# A helical minibinder against a Streptomyces HEAT repeat protein

The target is a HEAT repeat domain-containing protein from Streptomyces, possibly one domain of it: MQVRKDSDGPLYALCVKAIQSLGEIGTPEANRFLKGIATSEPSVWPAPLRWHAAEELGIEDELGFDEDEMLGGL

The starting design is an 89-residue minibinder: MRRARRRRRAREIVRRLRARFSEEALLEAIEELIEAYKPAFRWLREERRRGRRPSRREALRRFLSIISGRDGRVLDFLRELIRAEERAA

The predicted pose of the binder on its target:
């Protein structure tokens, strides 16, 4: 799934690395924070970031992500 | 392979920062940085709804404005993220 790359692309990339850093720490608190992102409303977190948080937790297939939402972003 | 490379980069970032910060301090800084993205994305969404298309520089400036005044741990983590992105480019 390719994330839309336009004026907000650099912010997405940096945020993805921050999410991945939480996954690398992998403590219960880090995982709770990641789950909060993964299960948040679309108006709070864009789908690509929710997916990356879900990927760090290994639950991205369980949460169901819409292709149009992933491509549209904000 | 690309996923493995991205995870190696995240692992390296965390390893370097663990040498400088306690785990609790590092988690707080990462979480605070991530939370600052919410108002930045909200602002971008509002600008697009108004028919505007902020440049990459304008978007970054807005984010930096949101995190200005945050403690040095947050800014140090952000610097590490930026360095990792520059090397990947």

The site is mostly helical. A hydrophobic strip runs from target Leu11 and Leu14 through Ala18 and Leu22 to Ile25 and Phe33, with Trp45 on a neighbouring loop and the charged Lys17, Glu24, Glu29, Glu55 and Glu56 around it. Binder helix 2 lies along this strip. Helix 1 makes salt bridges to target glutamates, helix 3 reaches target Leu11, and helix 4 covers target Leu14, Lys17 and Ala18.

All structures and binding outcomes here come from computation, not measurement. Each design is compared with the parent sequence, meaning the best design up to that point.

## Helix 2 and the hydrophobic strip

Binder Lys38Arg is predicted to be neutral, and the parent sequence stands. Both side chains rest against target Val44 and Trp45, which presumably suit any long aliphatic stem with a basic tip.

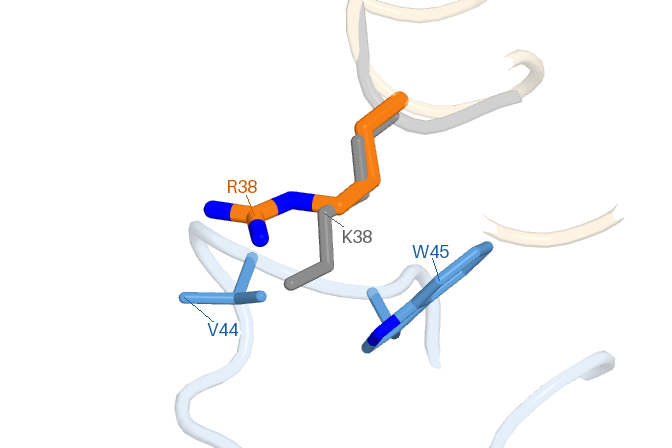
Binder Lys38Arg beside target Val44 and Trp45, with the old side chain gray, the new one orange and target residues blue. Throughout, dashed lines are the polar contacts of just the one model drawn; a bond that most other predictions lack is treated as absent in the text.

Leu26Met+Ile34Val, both in helix 2, is predicted to be strongly damaging and is dropped. Met26 only grazes target Ile25, which the leucine met squarely. Val34 keeps target Phe33 and Trp45 but no longer reaches Ala18, Ile19 or Leu22. Hydrophobic cover thins in both places, so this design cannot tell us which matters.

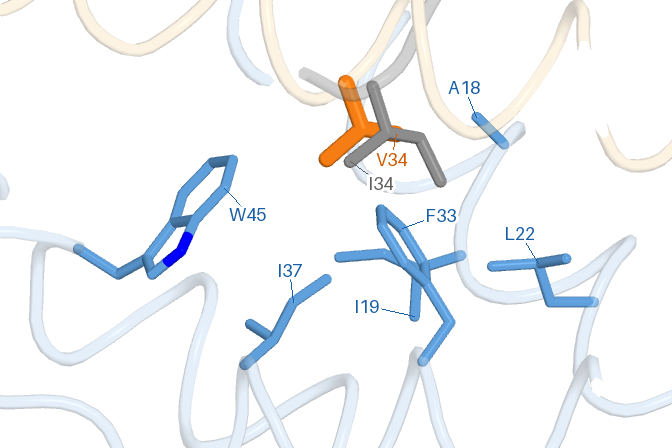
Binder Ile34Val with target Ala18, Ile19, Leu22, Phe33, Ile37 and Trp45.

Glu31Asp is predicted to be strongly deleterious and is discarded. Binder Glu31 lies against target Phe33, close to the like charge of target Glu29. Aspartate keeps that charge with less aliphatic surface and a weaker helix preference, but the complex cannot be modelled reliably, so these remain possible causes.

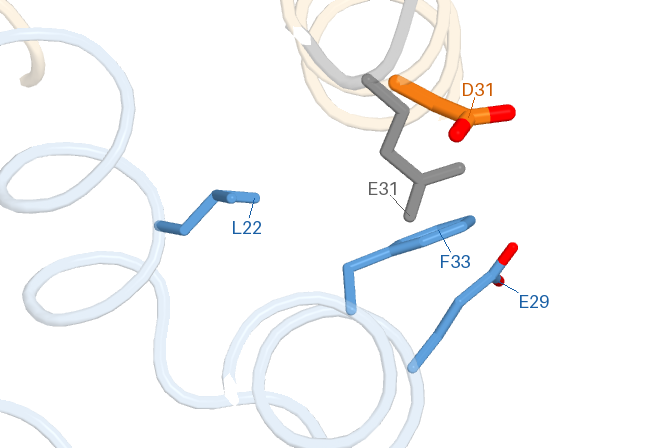
Binder Glu31Asp with target Leu22, Glu29 and Phe33.

Glu31Met is predicted to be beneficial and gives a new parent sequence. Methionine keeps target Phe33, reaches Leu22 and lies alongside Glu29 without repelling it. Together with the aspartate result, this suggests that the spot prefers an uncharged, hydrophobic side chain.

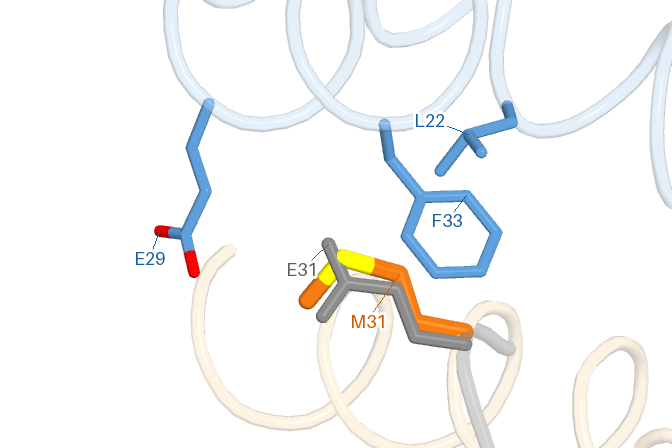
Binder Glu31Met with target Leu22, Glu29 and Phe33.

Ile30Lys+Leu81Tyr is predicted to be severely damaging and is not kept. Binder Ile30 sat against target Ala18 and Leu22; lysine gives up Ala18 and hydrogen-bonds to Ser21, bringing a charge into largely nonpolar surroundings. In helix 4, Tyr81 fails to hold the leucine's contacts with target Leu14, Lys17 and Ala18. Either edit could be responsible.

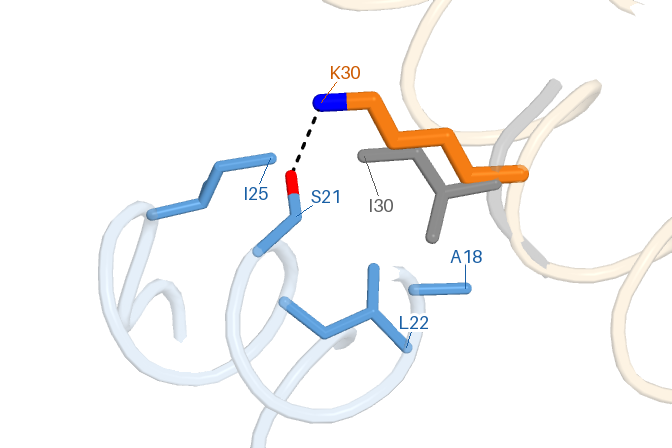
Binder Ile30Lys with target Ala18, Ser21, Leu22 and Ile25.

Ile34Val alone is predicted to be tolerated, though it is not carried forward. The shorter side chain again loses target Ala18, Ile19 and Leu22 while holding Phe33 and Trp45. The earlier penalty may therefore belong to Leu26Met or to the pairing, although the parent sequence has since gained Met31.

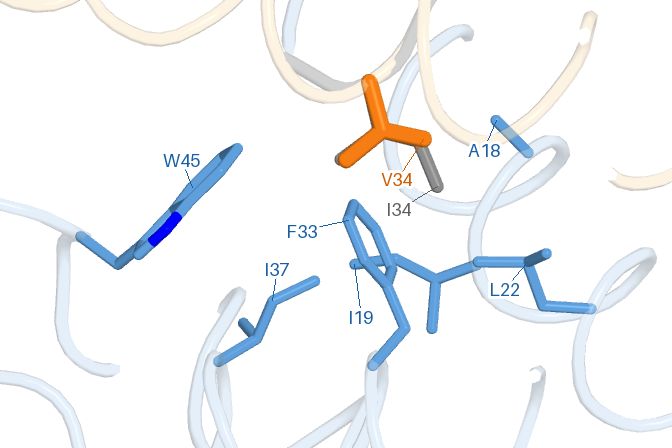
Binder Ile34Val with target Ala18, Ile19, Leu22, Phe33, Ile37 and Trp45.

## Helices 3 and 4 and the rim

In helix 3, Ala59Gly is predicted to be neutral and is set aside. Alanine and glycine both just brush target Leu11, so there seems to be little to lose.

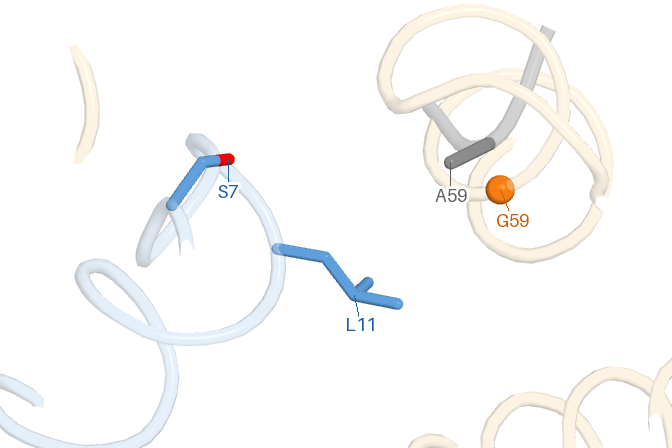
Binder Ala59Gly near target Ser7 and Leu11.

Leu81Ile is predicted to be tolerated, leaving the parent sequence unchanged. Isoleucine meets target Leu14, Lys17 and Ala18 just as leucine does, as one might expect of a branched hydrophobe of equal size.

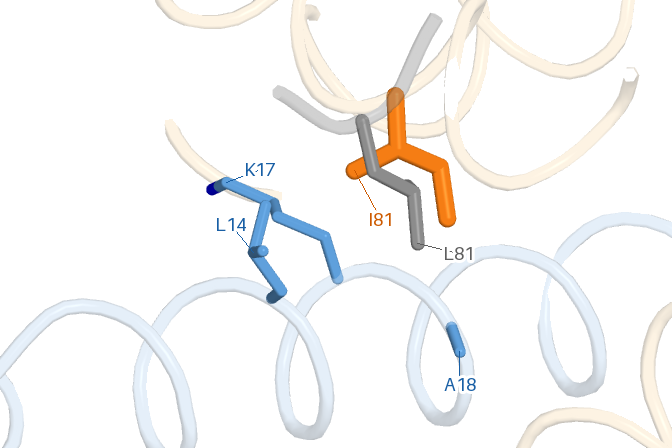
Binder Leu81Ile against target Leu14, Lys17 and Ala18.

Arg18His+Arg53Lys is predicted to be deleterious and is dropped. Binder Arg18, in helix 1, skims target Glu24 and Ile25, and histidine loses that touch. Loop position 53 has no lasting contact with either residue in place. Less positive charge near target Glu24 could matter, but the contacts explain little here.

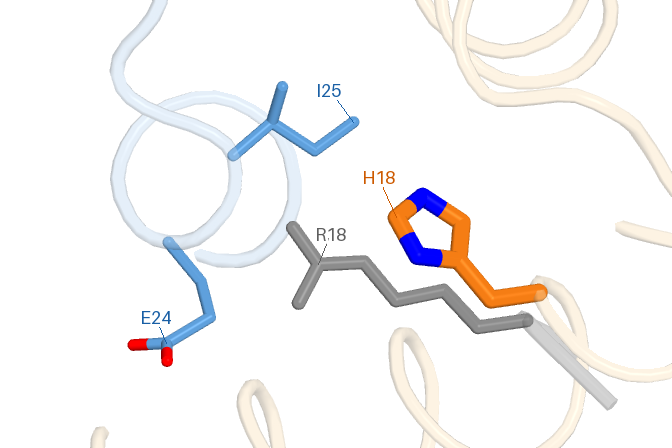
Binder Arg18His near target Glu24 and Ile25.

Leu81Glu is predicted to be damaging and is also dropped. Glutamate keeps none of the contacts with target Leu14, Lys17 and Ala18, and neighbouring binder Phe77 loses Ala18 too. No salt bridge to Lys17 forms, which suggests that position 81 uses the lysine's aliphatic stem more than its charge.

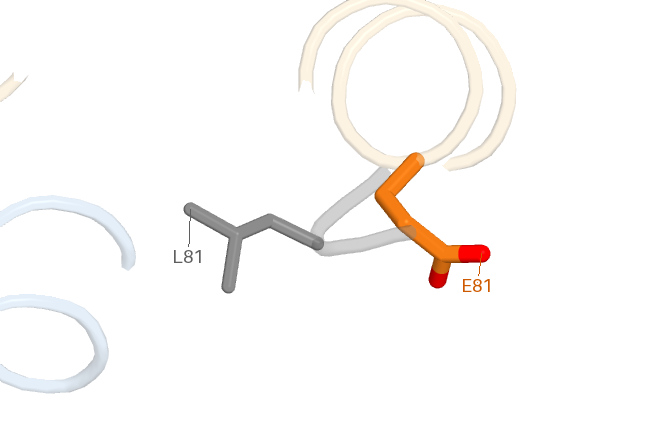
Binder Leu81Glu, with the old binder laid onto the new pose and no target residue near enough to draw.

## The Trp45 loop and the flanking helices

Arg45Val, in binder helix 2, is predicted to be deleterious, so arginine stays. It hydrogen-bonds to the backbone of target Ser43 and leans on Leu74. Valine does neither, presumably because it lacks both the reach and a side-chain donor.

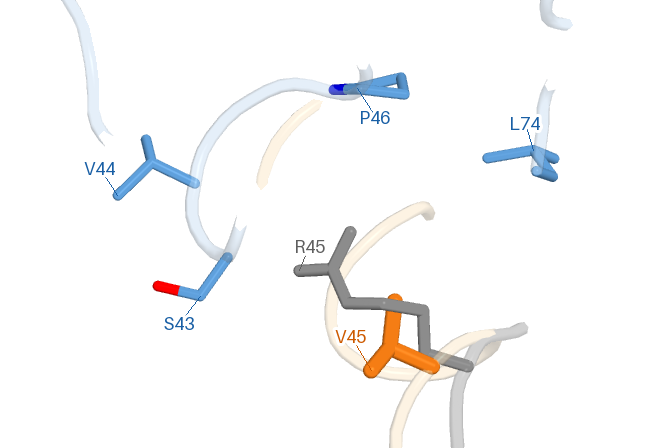
Binder Arg45Val with target Ser43, Val44, Pro46 and Leu74.

Ile34Val+Lys38Tyr is predicted to be strongly deleterious and goes no further. Val34 loses target Ile19 and Leu22. Tyr38 still touches target Val44 and Trp45, but binder Arg45 loses its hydrogen bond to target Ser43. Since Ile34Val alone is tolerated in this parent sequence, suspicion falls on the tyrosine or the combination, perhaps through a bulky ring disturbing the fit to the loop.

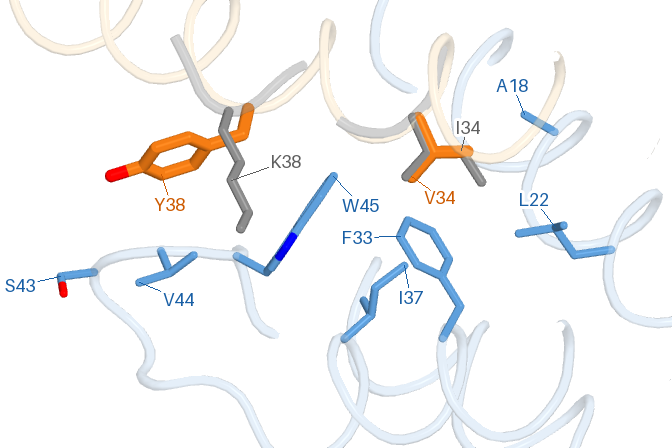
Binder Ile34Val+Lys38Tyr with target Ala18, Leu22, Phe33, Val44 and Trp45.

Ser55Gln+Leu81Val is predicted to be neutral and is not adopted. Binder loop position 55 stays clear of the target. Val81 gives up target Ala18 but keeps Leu14 and Lys17, so a smaller branched hydrophobe appears sufficient.

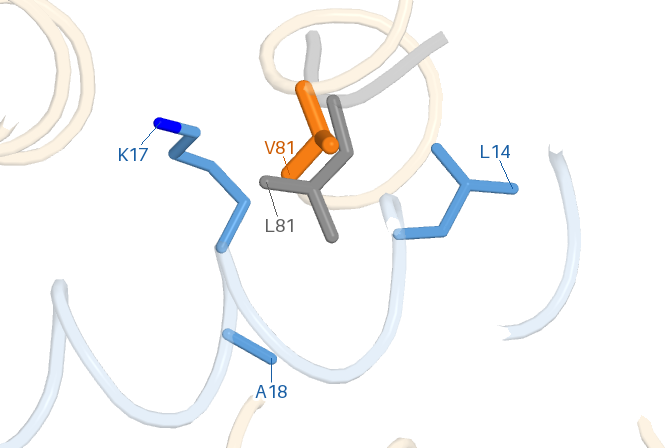
Binder Leu81Val with target Leu14, Lys17 and Ala18.

Val14Phe+Ile82Val is predicted to be damaging, and the parent sequence holds. In helix 1, phenylalanine trades the valine's contacts with target Ser21 and Glu24 for Ile25, while binder Phe77 also loses Ser21. Val82 keeps the isoleucine's contact with target Leu14. Crowding by the ring is plausible, but neither edit is tested alone.

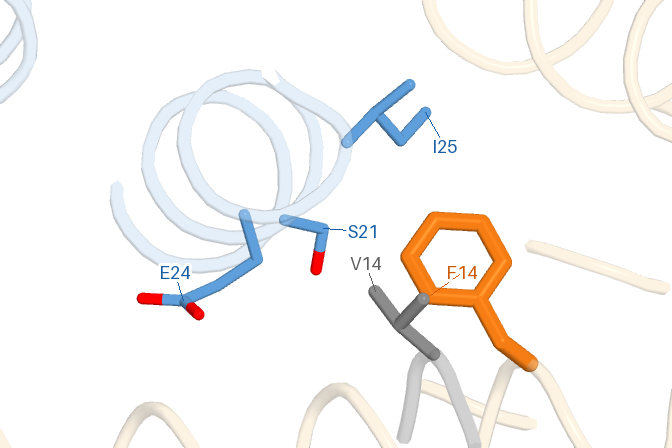
Binder Val14Phe with target Ser21, Glu24 and Ile25.

Ala84Tyr, in helix 4, is predicted to be tolerated and is left behind. Alanine touches target Lys17, whereas tyrosine finds no stable partner, suggesting that this contact contributes little.

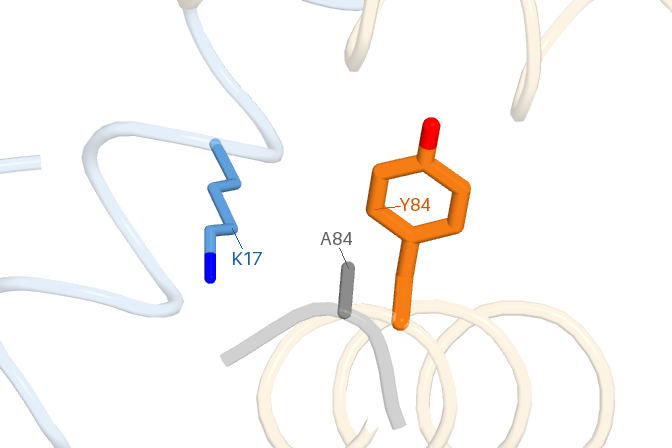
Binder Ala84Tyr beside target Lys17.

## Around target Leu14, Lys17 and Trp45

Arg6Ser+Tyr37Met is predicted to be advantageous, and both edits enter the parent sequence. In helix 1, Arg6 only grazed target Gln20 and His52, whereas serine hydrogen-bonds to Lys17 and Gln20 and removes a positive charge near the lysine. In helix 2, Met37 keeps target Leu11, Leu14 and Cys15, giving up the tyrosine's Trp45 contact and its hydrogen bond to the Cys15 backbone. The gain could come from the new hydrogen bonds, from a more adaptable hydrophobe, or from both.

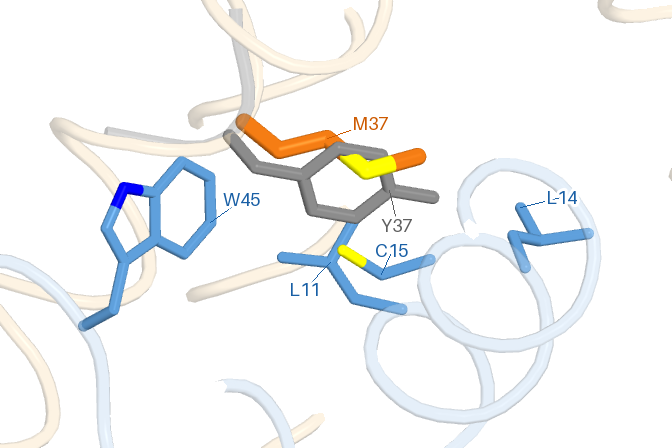
Binder Tyr37Met with target Leu11, Leu14, Cys15 and Trp45.

Leu81Met is predicted to be strongly damaging and is discarded. Methionine keeps target Lys17 and Ala18 and even adds Leu14, which leucine misses in this parent sequence, so the contacts do not account for the result. A branched shape may matter, since isoleucine and valine were accepted in the previous parent sequence.

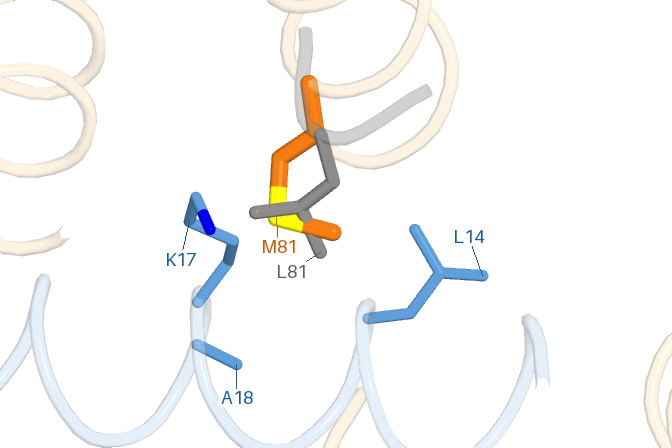
Binder Leu81Met with target Leu14, Lys17 and Ala18.

Arg9Glu+Lys38Arg is predicted to be neutral and is not retained. In helix 1, Glu9 turns a glancing contact with target Lys17 into a salt bridge, while Arg38 keeps target Trp45 but loses Val44. An exposed salt bridge may gain little over interactions with water.

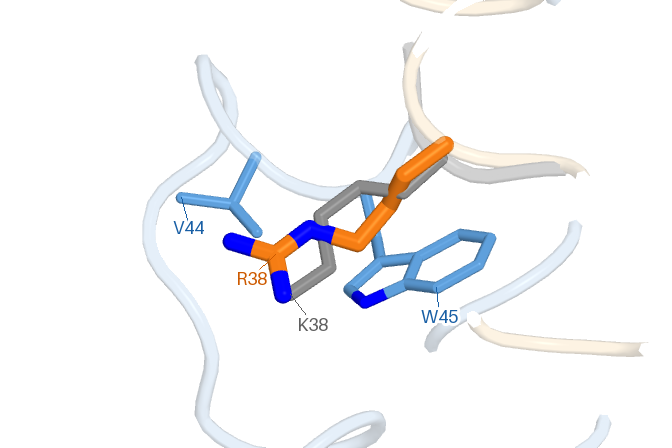
Binder Lys38Arg with target Val44 and Trp45.

Lys38Arg alone is again predicted to be tolerated, and lysine remains. Both residues contact target Val44 and Trp45. This makes it unlikely that the arginine masked a real gain from Arg9Glu.

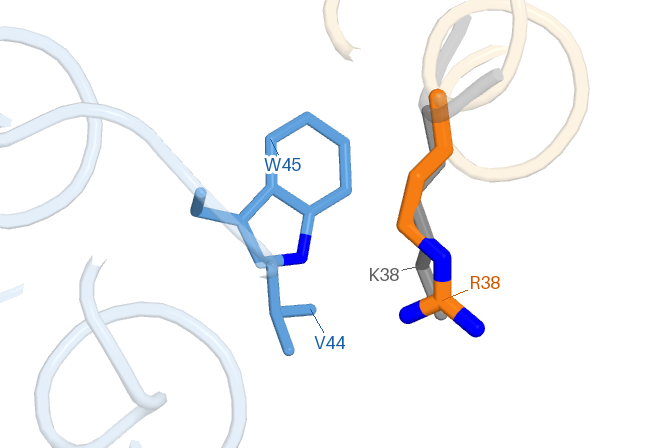
Binder Lys38Arg against target Val44 and Trp45.

## The whole interface

The best design carries Arg6Ser+Glu31Met+Tyr37Met. It is predicted to be far better than the start, and its interface is modelled with confidence.

Its sequence is: MRRARSRRRAREIVRRLRARFSEEALLEAIMELIEAMKPAFRWLREERRRGRRPSRREALRRFLSIISGRDGRVLDFLRELIRAEERAA

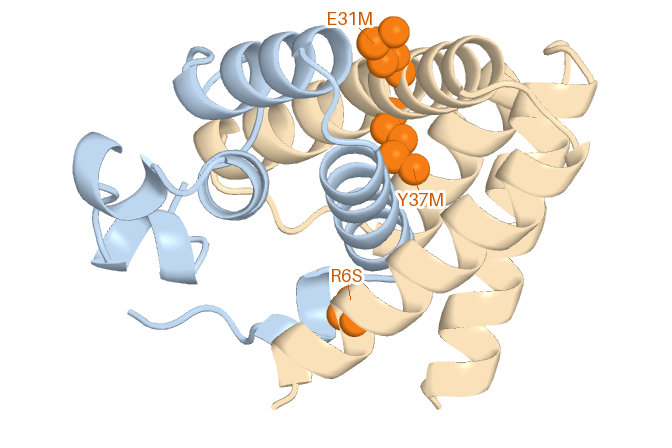
The final complex, with the target pale blue, the binder pale orange and side chains that differ from the start as orange spheres.

The predictions favor a hydrophobic helix 2 face along the target's strip: binder Leu26 at target Ile25, Ile30 at Ala18 and Leu22, isoleucine or valine at 34 against Phe33 and Trp45, and the unedited Phe41 beside Trp45. They prefer methionine to an acid at binder position 31, next to target Phe33 and Glu29, and a branched aliphatic residue at 81, over target Lys17 and Ala18.

Around that core, they favor lysine or arginine at binder position 38 and a long hydrogen-bond donor at 45, both facing the target's Trp45 loop. Binder Ser6, at target Lys17 and Gln20, and Met37, at target Leu11, Leu14 and Cys15, are supported only as a pair. The helix 1 salt bridges to target Glu24, Glu55 and Glu56 persist but are untested.

The predictions argue against aspartate at binder position 31, valine at 45, and glutamate or methionine at 81. On the weaker evidence of paired edits, they also disfavor methionine at 26, lysine at 30 and aromatic rings at 14, 38 and 81.